# A nanobody against a UPF0033 domain protein

The target was a UPF0033 domain-containing protein from Sulfolobaceae.

Target sequence: MEELNLLDLECPEPFMRVAAKLMKMKEGKLKVTFRDPKCDEMIMEAVKLMDCKVLEHSSNNGTFTLVLEKSNAPGNENKVQELGGC

Starting nanobody, numbered sequentially along the chain: QVQLQESGGGLVQAGGSLRLSCTTSGLTLFIETVSWFRQAPGEEREFVGAIKRRDGSTDYADSVKGRFTISRDNAKNTFYLQMNSLKTEDTAVYYCAARLPKFLAELGNEPYWGQGTQVTVSS

Predicted starting complex, target first:
């Protein structure tokens, strides 16, 4: 499982890193940790738009943990490549 | 956060055809709409047409309906303006612009503009 530690970054940088990573990934799981609640909102809207599967989305002591899955499922492959996303 | 660059402009005779390209980079997967505008000397910038990136639906100004077609190539992150049956009044600098969803407003000013490409239609 790939991991992004974005705890020291301010919005919008955590979003930029998550978006860039998901665009490069072919498939698999990504764990992200970050602090800014504005970035949580931005990232979650982006995740919804990209249609990524959310395996975990929690917060503790101001730290957000997000686990995403990019699918390589049959029938979804052509849509992901043509439009971008998960 | 999104960069756009137009190309394909030039000199063409009335009745002719020309295809413009708008190459996009950056956060391209978040582009909702790409629009084409044009501006003739001394005139306000005028809407030409638009395409929604995800479903490919298009909309056109009345002055170009039936003559101009907007299309996309998602693999190349490129949008096209096919201009047919060109008239001298189509002479302008053509711009492409991209609009992102509202939740990305913090990334910069909307819309994002290209630098433009000149189209000159001679009689």
């Amino acid at each position: 499982m790939e991991e992004l530690n974005l705890l020291d970054l301010e919005c919008p940088e955590p979003f930029m890193r998550v978006a860039a990573k998901l665009m490069k990934m072919k498939e698999g799981k990504l764990k992200v940790t970050f602090r800014d609640p504005k970035c949580d909102e931005m990232i979650m809207e982006a995740v919804k738009l990209m249609d990524c599967k959310v395996l975990e989305h929690s917060s503790n002591n101001g730290t957000f943990t997000l686990v995403l899955e990019k699918s390589n499922a049959p029938g979804n492959e052509n849509k992901v490549q043509e439009l971008g996303g998960c | 956060q999104v960069q756009l660059q137009e190309s394909g402009g030039g000199l063409v005779q009335a009745g002719g055809s020309l295809r413009l390209s708008c190459t996009t980079s950056g956060l391209t997967l978040f582009i909702e709409t790409v629009s084409w505008f044009r501006q003739a000397p001394g005139e306000e910038r005028e809407f030409v047409g638009a395409i929604k990136r995800r479903d490919g639906s298009t909309d056109y100004a009345d002055s170009v309906k039936g003559r101009f077609t907007i299309s996309r190539d998602n693999a190349k992150n490129t949008f096209y303006l096919q201009m047919n049956s060109l008239k001298t009044e189509d002479t302008a600098v053509y711009y492409c612009a991209a609009r992102l969803p509202k939740f990305l407003a913090e990334l910069g000013n909307e819309p994002y503009w290209g630098q433009g490409t000149q189209v000159t239609v001679s009689s």

All structures and outcomes described here came from computation, not from measurements of binding.

## CDR3 and CDR2

The first design changed the nanobody's Leu104 to Phe in CDR3, where the leucine lay against the target's Phe15 and Met42. The modelled interaction got much weaker, and no reliable binding mode emerged. A rigid aromatic ring may have been too bulky for this spot.

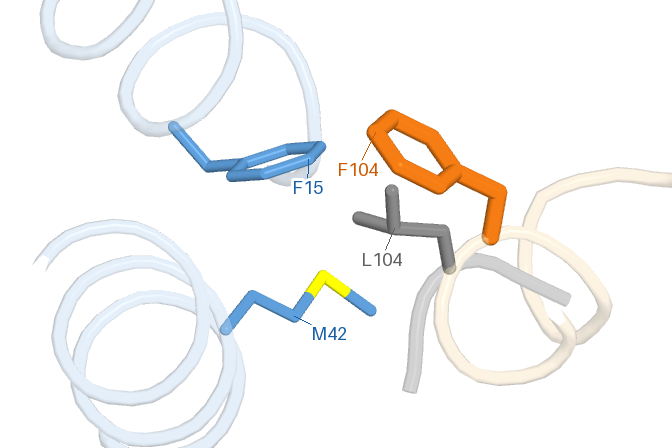
Leu104 to Phe beside Phe15 and Met42, with the old side chain gray, the new one orange and target residues blue. Throughout, dashed lines are the polar contacts of just the one model drawn; some don't hold up in repeat predictions, and the text doesn't count them.

The next design paired Arg54 to Phe in CDR2 with Phe103 to Val in CDR3. Arg54 grazed the target's Leu49, Leu83 and Gly84, while Phe103 rested on its Met42, Glu45, Ala46 and Leu49. Computed binding went down, leaving the pose uncertain. Valine probably covered less of that helical surface, although either mutation could have been responsible.

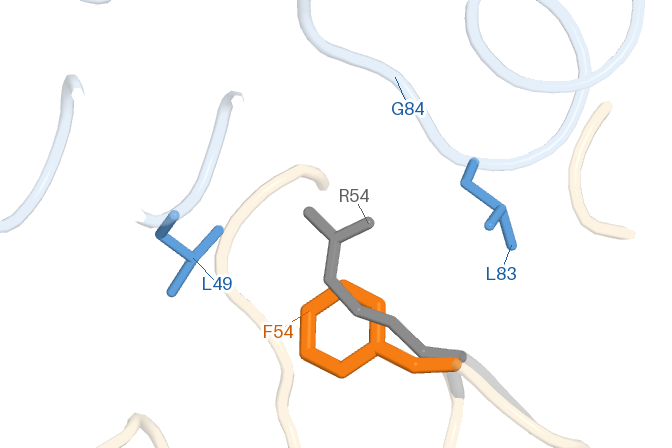
Arg54 to Phe, overlaid on the parent pose, near target Leu49, Leu83 and Gly84.

Glu106 to Gly and Pro111 to Ala were combined in CDR3. The glutamate brushed the target's Lys38 and Met42, and the proline had no lasting contact. The pair was predicted to be deleterious, and the binder could not be placed reliably. Both mutations allow more backbone freedom and may have loosened the loop.

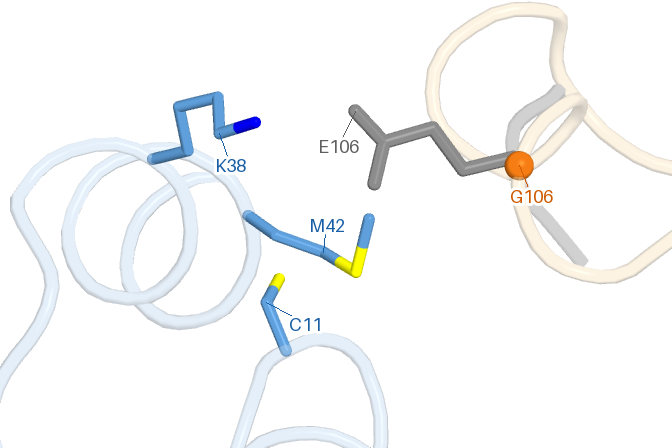
Glu106 to Gly with target Cys11, Lys38 and Met42.

## The nonpolar residues of CDR1 and CDR3

In CDR1, Leu29 to Val shortened a side chain that touched the target's Met23, Met50 and Gly84. The modelled interface improved, and this design became the parent sequence. Val29 kept both methionine contacts and reached the target's Leu83, as did the side of the binder bearing Arg53 and framework residue Asn74. Those two residues packed against Leu83 but lost their hydrogen bonds to the target backbone, and binder Leu27 lost contact with target Met16. The binder seemed to have settled slightly differently, with nonpolar packing compensating for the hydrogen bonds.

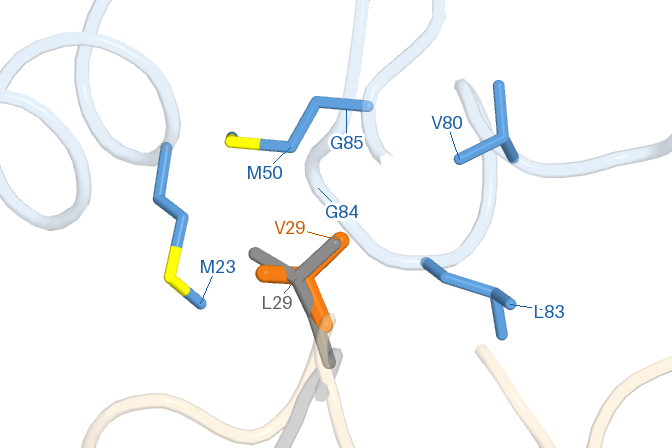
Leu29 to Val among target Met23, Met50, Val80, Leu83, Gly84 and Gly85.

Leu104 to Met and Leu107 to His were then introduced together. In the parent, both leucines touched the target's Phe15, and Leu107 also met its Pro12. Computed binding went up, so both mutations joined Val29 in the parent sequence. Met104 stayed on Phe15, whereas His107 made no persistent contact. Elsewhere in the binder, Leu27 regained target Met16 and Phe103 reached target Phe15. Flexible methionine may have fitted where phenylalanine had not, but its contribution could not be separated from that of the histidine.

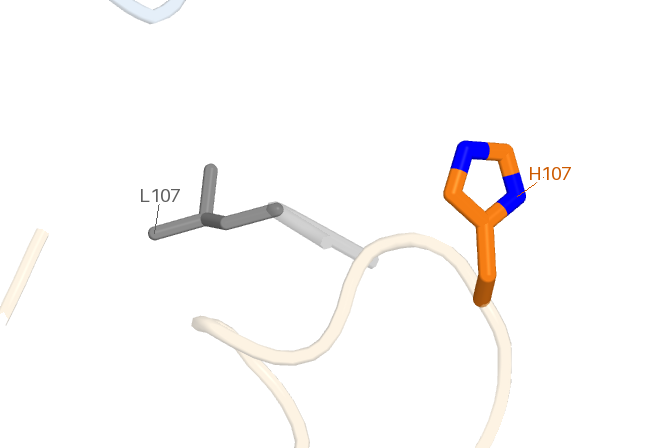
Leu107 to His, with the old binder overlaid on the new pose and no target residue close enough to draw.

Phe30 to Asp replaced a CDR1 ring surrounded by the target's Phe15, Ala19, Ala46, Leu49 and Met50. The mutation was expected to reduce affinity sharply, and no dependable pose was found. It probably removed a central hydrophobic anchor while placing a charge among side chains that could not replace its hydrogen bonds to water.

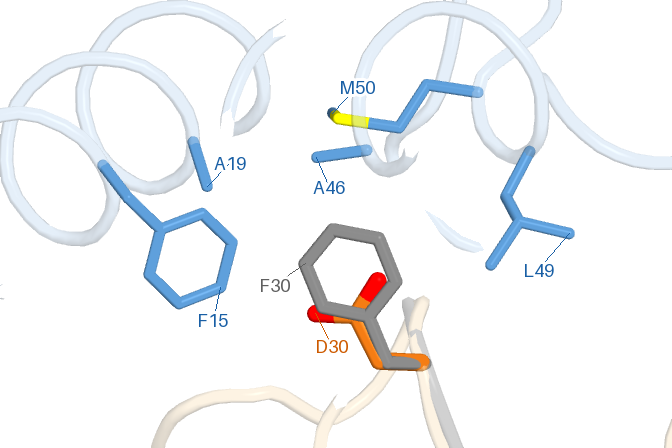
Phe30 to Asp, overlaid on the parent pose, with target Phe15, Ala19, Ala46, Leu49 and Met50.

Another design enlarged two side chains, Val29 to Trp and Phe103 to Tyr. Val29 lay against the target's Met23, Met50, Leu83 and Gly84, and Phe103 against its Phe15, Met42, Glu45, Ala46 and Leu49. The modelled interface deteriorated greatly and lacked a well-defined arrangement. The double ring of tryptophan may have been too large, or the tyrosine hydroxyl may have been buried without a partner.

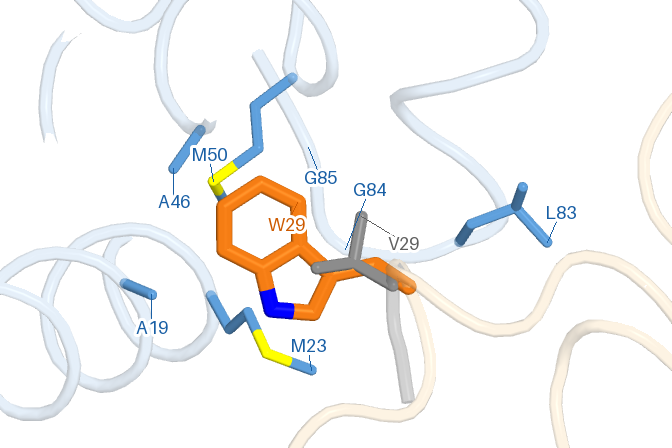
Val29 to Trp, overlaid on the parent pose, with target Ala19, Met23, Ala46, Met50, Leu83, Gly84 and Gly85.

Leu27 to Phe was coupled with Phe103 to Leu. Leu27, in CDR1, sat on the target's Phe15, Met16, Ala19 and Ala20, while Phe103 spanned its Phe15 and the helix from Met42 to Leu49. Computed binding fell steeply, with no trustworthy pose. The exchange preserved overall composition, suggesting that shape mattered at one or both sites, beyond hydrophobicity alone.

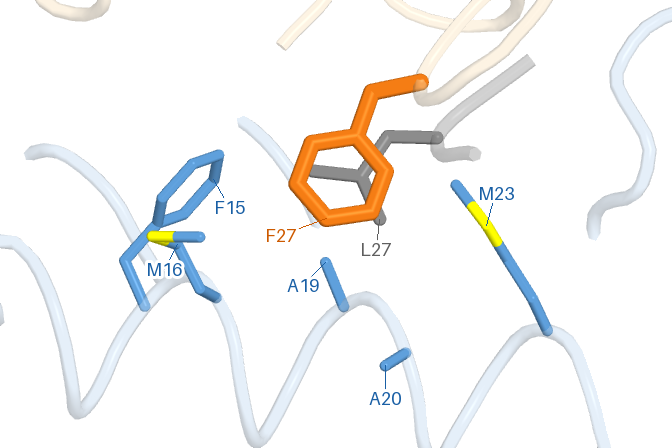
Leu27 to Phe with target Phe15, Met16, Ala19, Ala20 and Met23.

## Around the target's Leu83 and first helix

Thr28 to Phe and Arg54 to Phe put two rings at the edge of the interface. Thr28 only skimmed the target's Met23 and Leu83, and Arg54 by now leaned on Leu83. The combination was predicted to be strongly deleterious, and the binder's position became uncertain. These partly exposed sites may have suited polar residues better, though neither mutation was isolated.

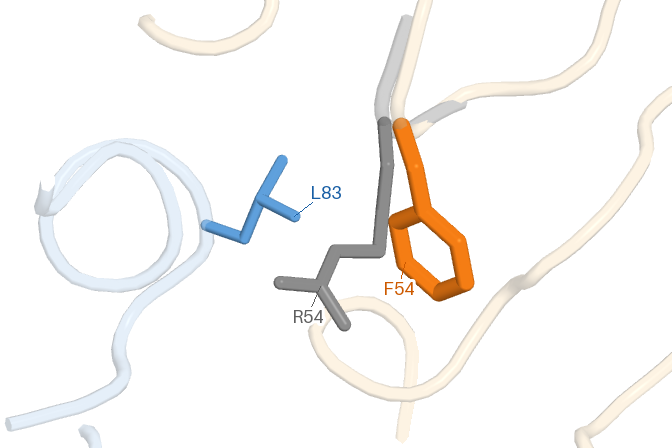
Arg54 to Phe, overlaid on the parent pose, beside target Leu83.

Leu27 to His altered only the side chain covering the target's Phe15, Met16, Ala19 and Ala20. The modelled interaction became far weaker, without a credible pose. A flat, polar imidazole was probably a poor match for this nonpolar face of the helix.

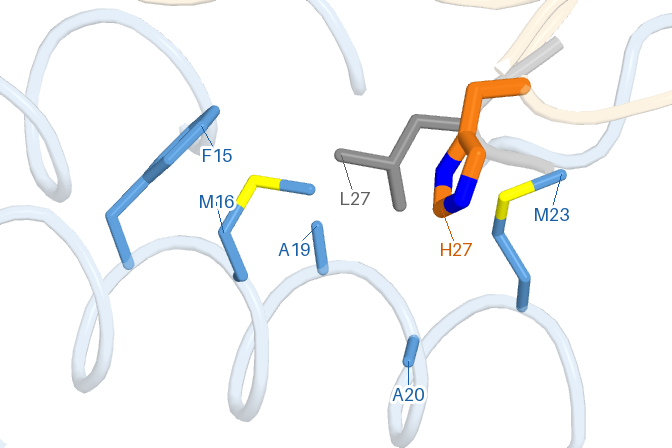
Leu27 to His with target Phe15, Met16, Ala19, Ala20 and Met23.

Val29 to Arg brought a long, charged side chain to the site bounded by the target's Met23, Met50, Leu83 and Gly84. A large loss of affinity was predicted, and no settled complex appeared. Although the target's Glu82 was nearby, the cost of putting a charge in hydrophobic surroundings probably outweighed any attraction.

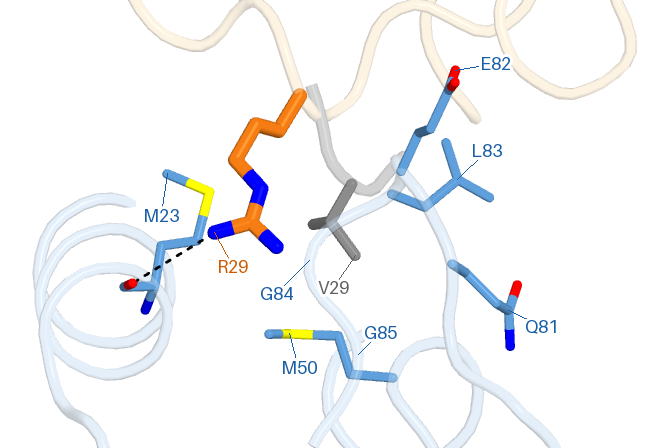
Val29 to Arg with target Met23, Met50, Gln81, Glu82, Leu83, Gly84 and Gly85.

Thr28 to Leu tested a single change at the residue lightly touching the target's Met23 and Leu83. The modelled interface deteriorated markedly. Leu28 did engage Leu83, and the binder's Val29 gained target Val80, but the binder's Leu27 lost target Phe15, Met16 and Ala19. The new packing apparently shifted CDR1 away from more valuable contacts.

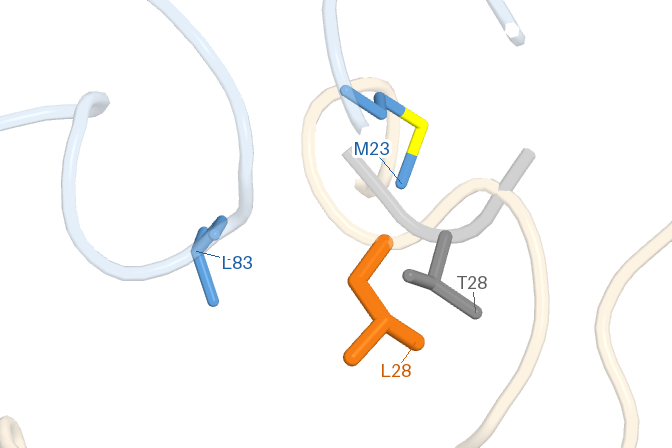
Thr28 to Leu beside target Met23 and Leu83.

Leu27 to Val trimmed one carbon from the side chain lying across the target's Phe15, Met16, Ala19 and Ala20. Computed binding dropped substantially. Valine retained Met16 and Ala19 but no longer reached Phe15 or Ala20. Taken with the histidine design, this suggested that the site needed both the length and the nonpolar character of leucine.

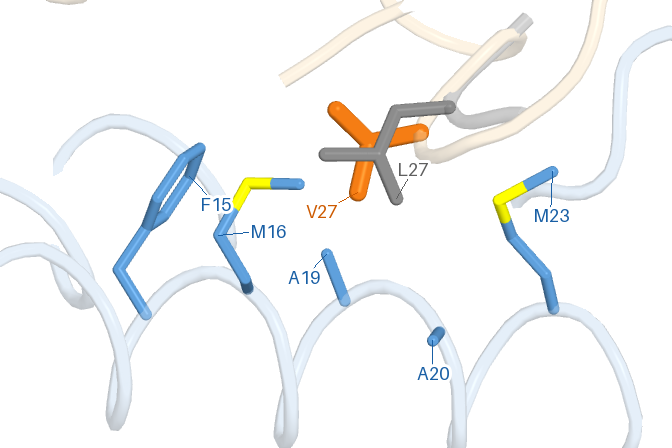
Leu27 to Val with target Phe15, Met16, Ala19, Ala20 and Met23.

## The target's second helix and C-terminal segment

Val29 to Phe placed an aromatic ring where valine met the target's Met23, Met50, Leu83 and Gly84. This mutation was expected to enhance affinity and was carried into the parent sequence. Phe29 held all four contacts and added the target's Leu49, Val80 and Gly85, although binder Phe30 lost target Phe15 and binder Pro101 lost target Leu49. The ring appeared to bridge the helices and the C-terminal segment more fully. Size alone did not explain the series, since valine had outperformed leucine, so shape probably mattered too.

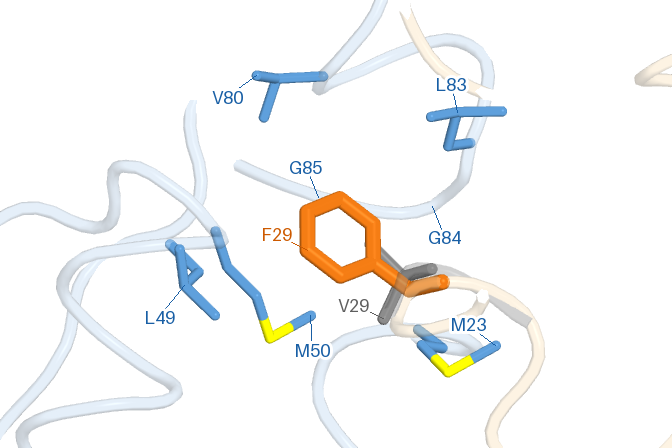
Val29 to Phe among target Met23, Leu49, Met50, Val80, Leu83, Gly84 and Gly85.

Phe103 to Asn substituted a small amide for the ring touching the target's Phe15, Met42, Glu45, Ala46 and Leu49. The modelled interaction weakened severely. Asn103 kept only Glu45. The binder's Met104 picked up target Glu45 and Ala46, and its Phe30 gained target Met23, while its Leu27 lost target Met16. These adjustments apparently could not replace the broad nonpolar surface of the ring.

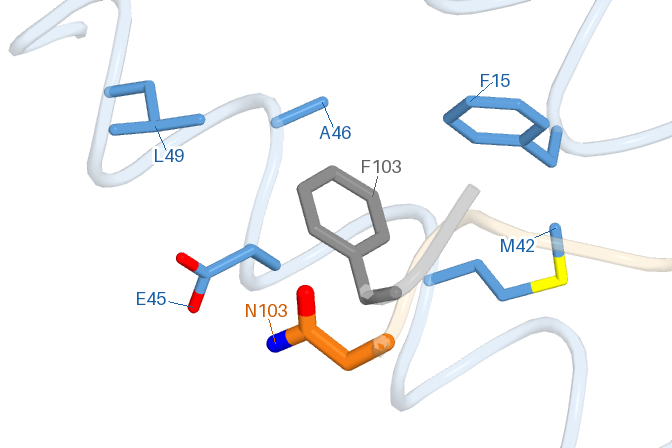
Phe103 to Asn with target Phe15, Met42, Glu45, Ala46 and Leu49.

Arg54 to Trp changed a CDR2 residue that made only glancing contact with the target's Leu49, Lys79, Val80 and Leu83. The mutation was predicted to be highly deleterious and gave no convincing pose. Such slight contacts did not explain the loss, but all three designs with an aromatic residue here had fared worse than their parents.

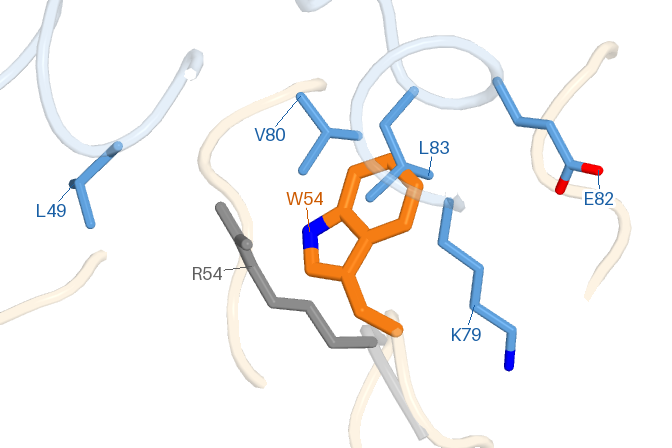
Arg54 to Trp, overlaid on the parent pose, near target Leu49, Lys79, Val80, Glu82 and Leu83.

## The resulting interface

The best design differed from the start by Leu29 to Phe, Leu104 to Met and Leu107 to His. Its computed binding was far stronger than that of the starting nanobody, and its interface was predicted with moderate confidence.

Final sequence: QVQLQESGGGLVQAGGSLRLSCTTSGLTFFIETVSWFRQAPGEEREFVGAIKRRDGSTDYADSVKGRFTISRDNAKNTFYLQMNSLKTEDTAVYYCAARLPKFMAEHGNEPYWGQGTQVTVSS

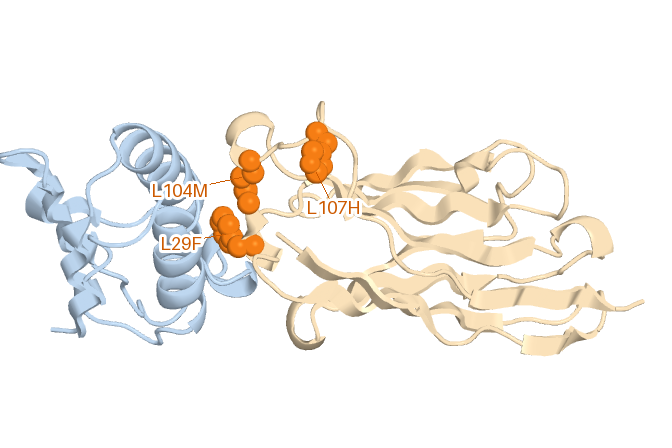
The whole final complex, with the target pale blue, the binder pale orange and the side chains that differ from the start as orange spheres.

The predictions favored closely fitted hydrophobic side chains in CDR1 and CDR3. In CDR1, they preferred leucine at 27 across the target's Phe15 to Ala20, phenylalanine at 29 between its Met23, Met50 and C-terminal segment, and phenylalanine at 30 against its Ala19, Ala46, Leu49 and Met50. In CDR3, they preferred phenylalanine at 103 over the target's Phe15 and Met42 to Leu49, with a flexible nonpolar residue at 104 beside Phe15. Position 107 needed no steady contact, while the binder's Arg53 and Asn74 flanked the target's Leu83.

The predictions disfavored charge at binder positions 29 and 30, polar replacements at 27 and 103, a shorter side chain at 27, and added bulk at 28. Aromatic rings at 54 and 104 also fared poorly. Extra hydrophobic surface appeared useful only where it fitted the target and left the main anchors in place.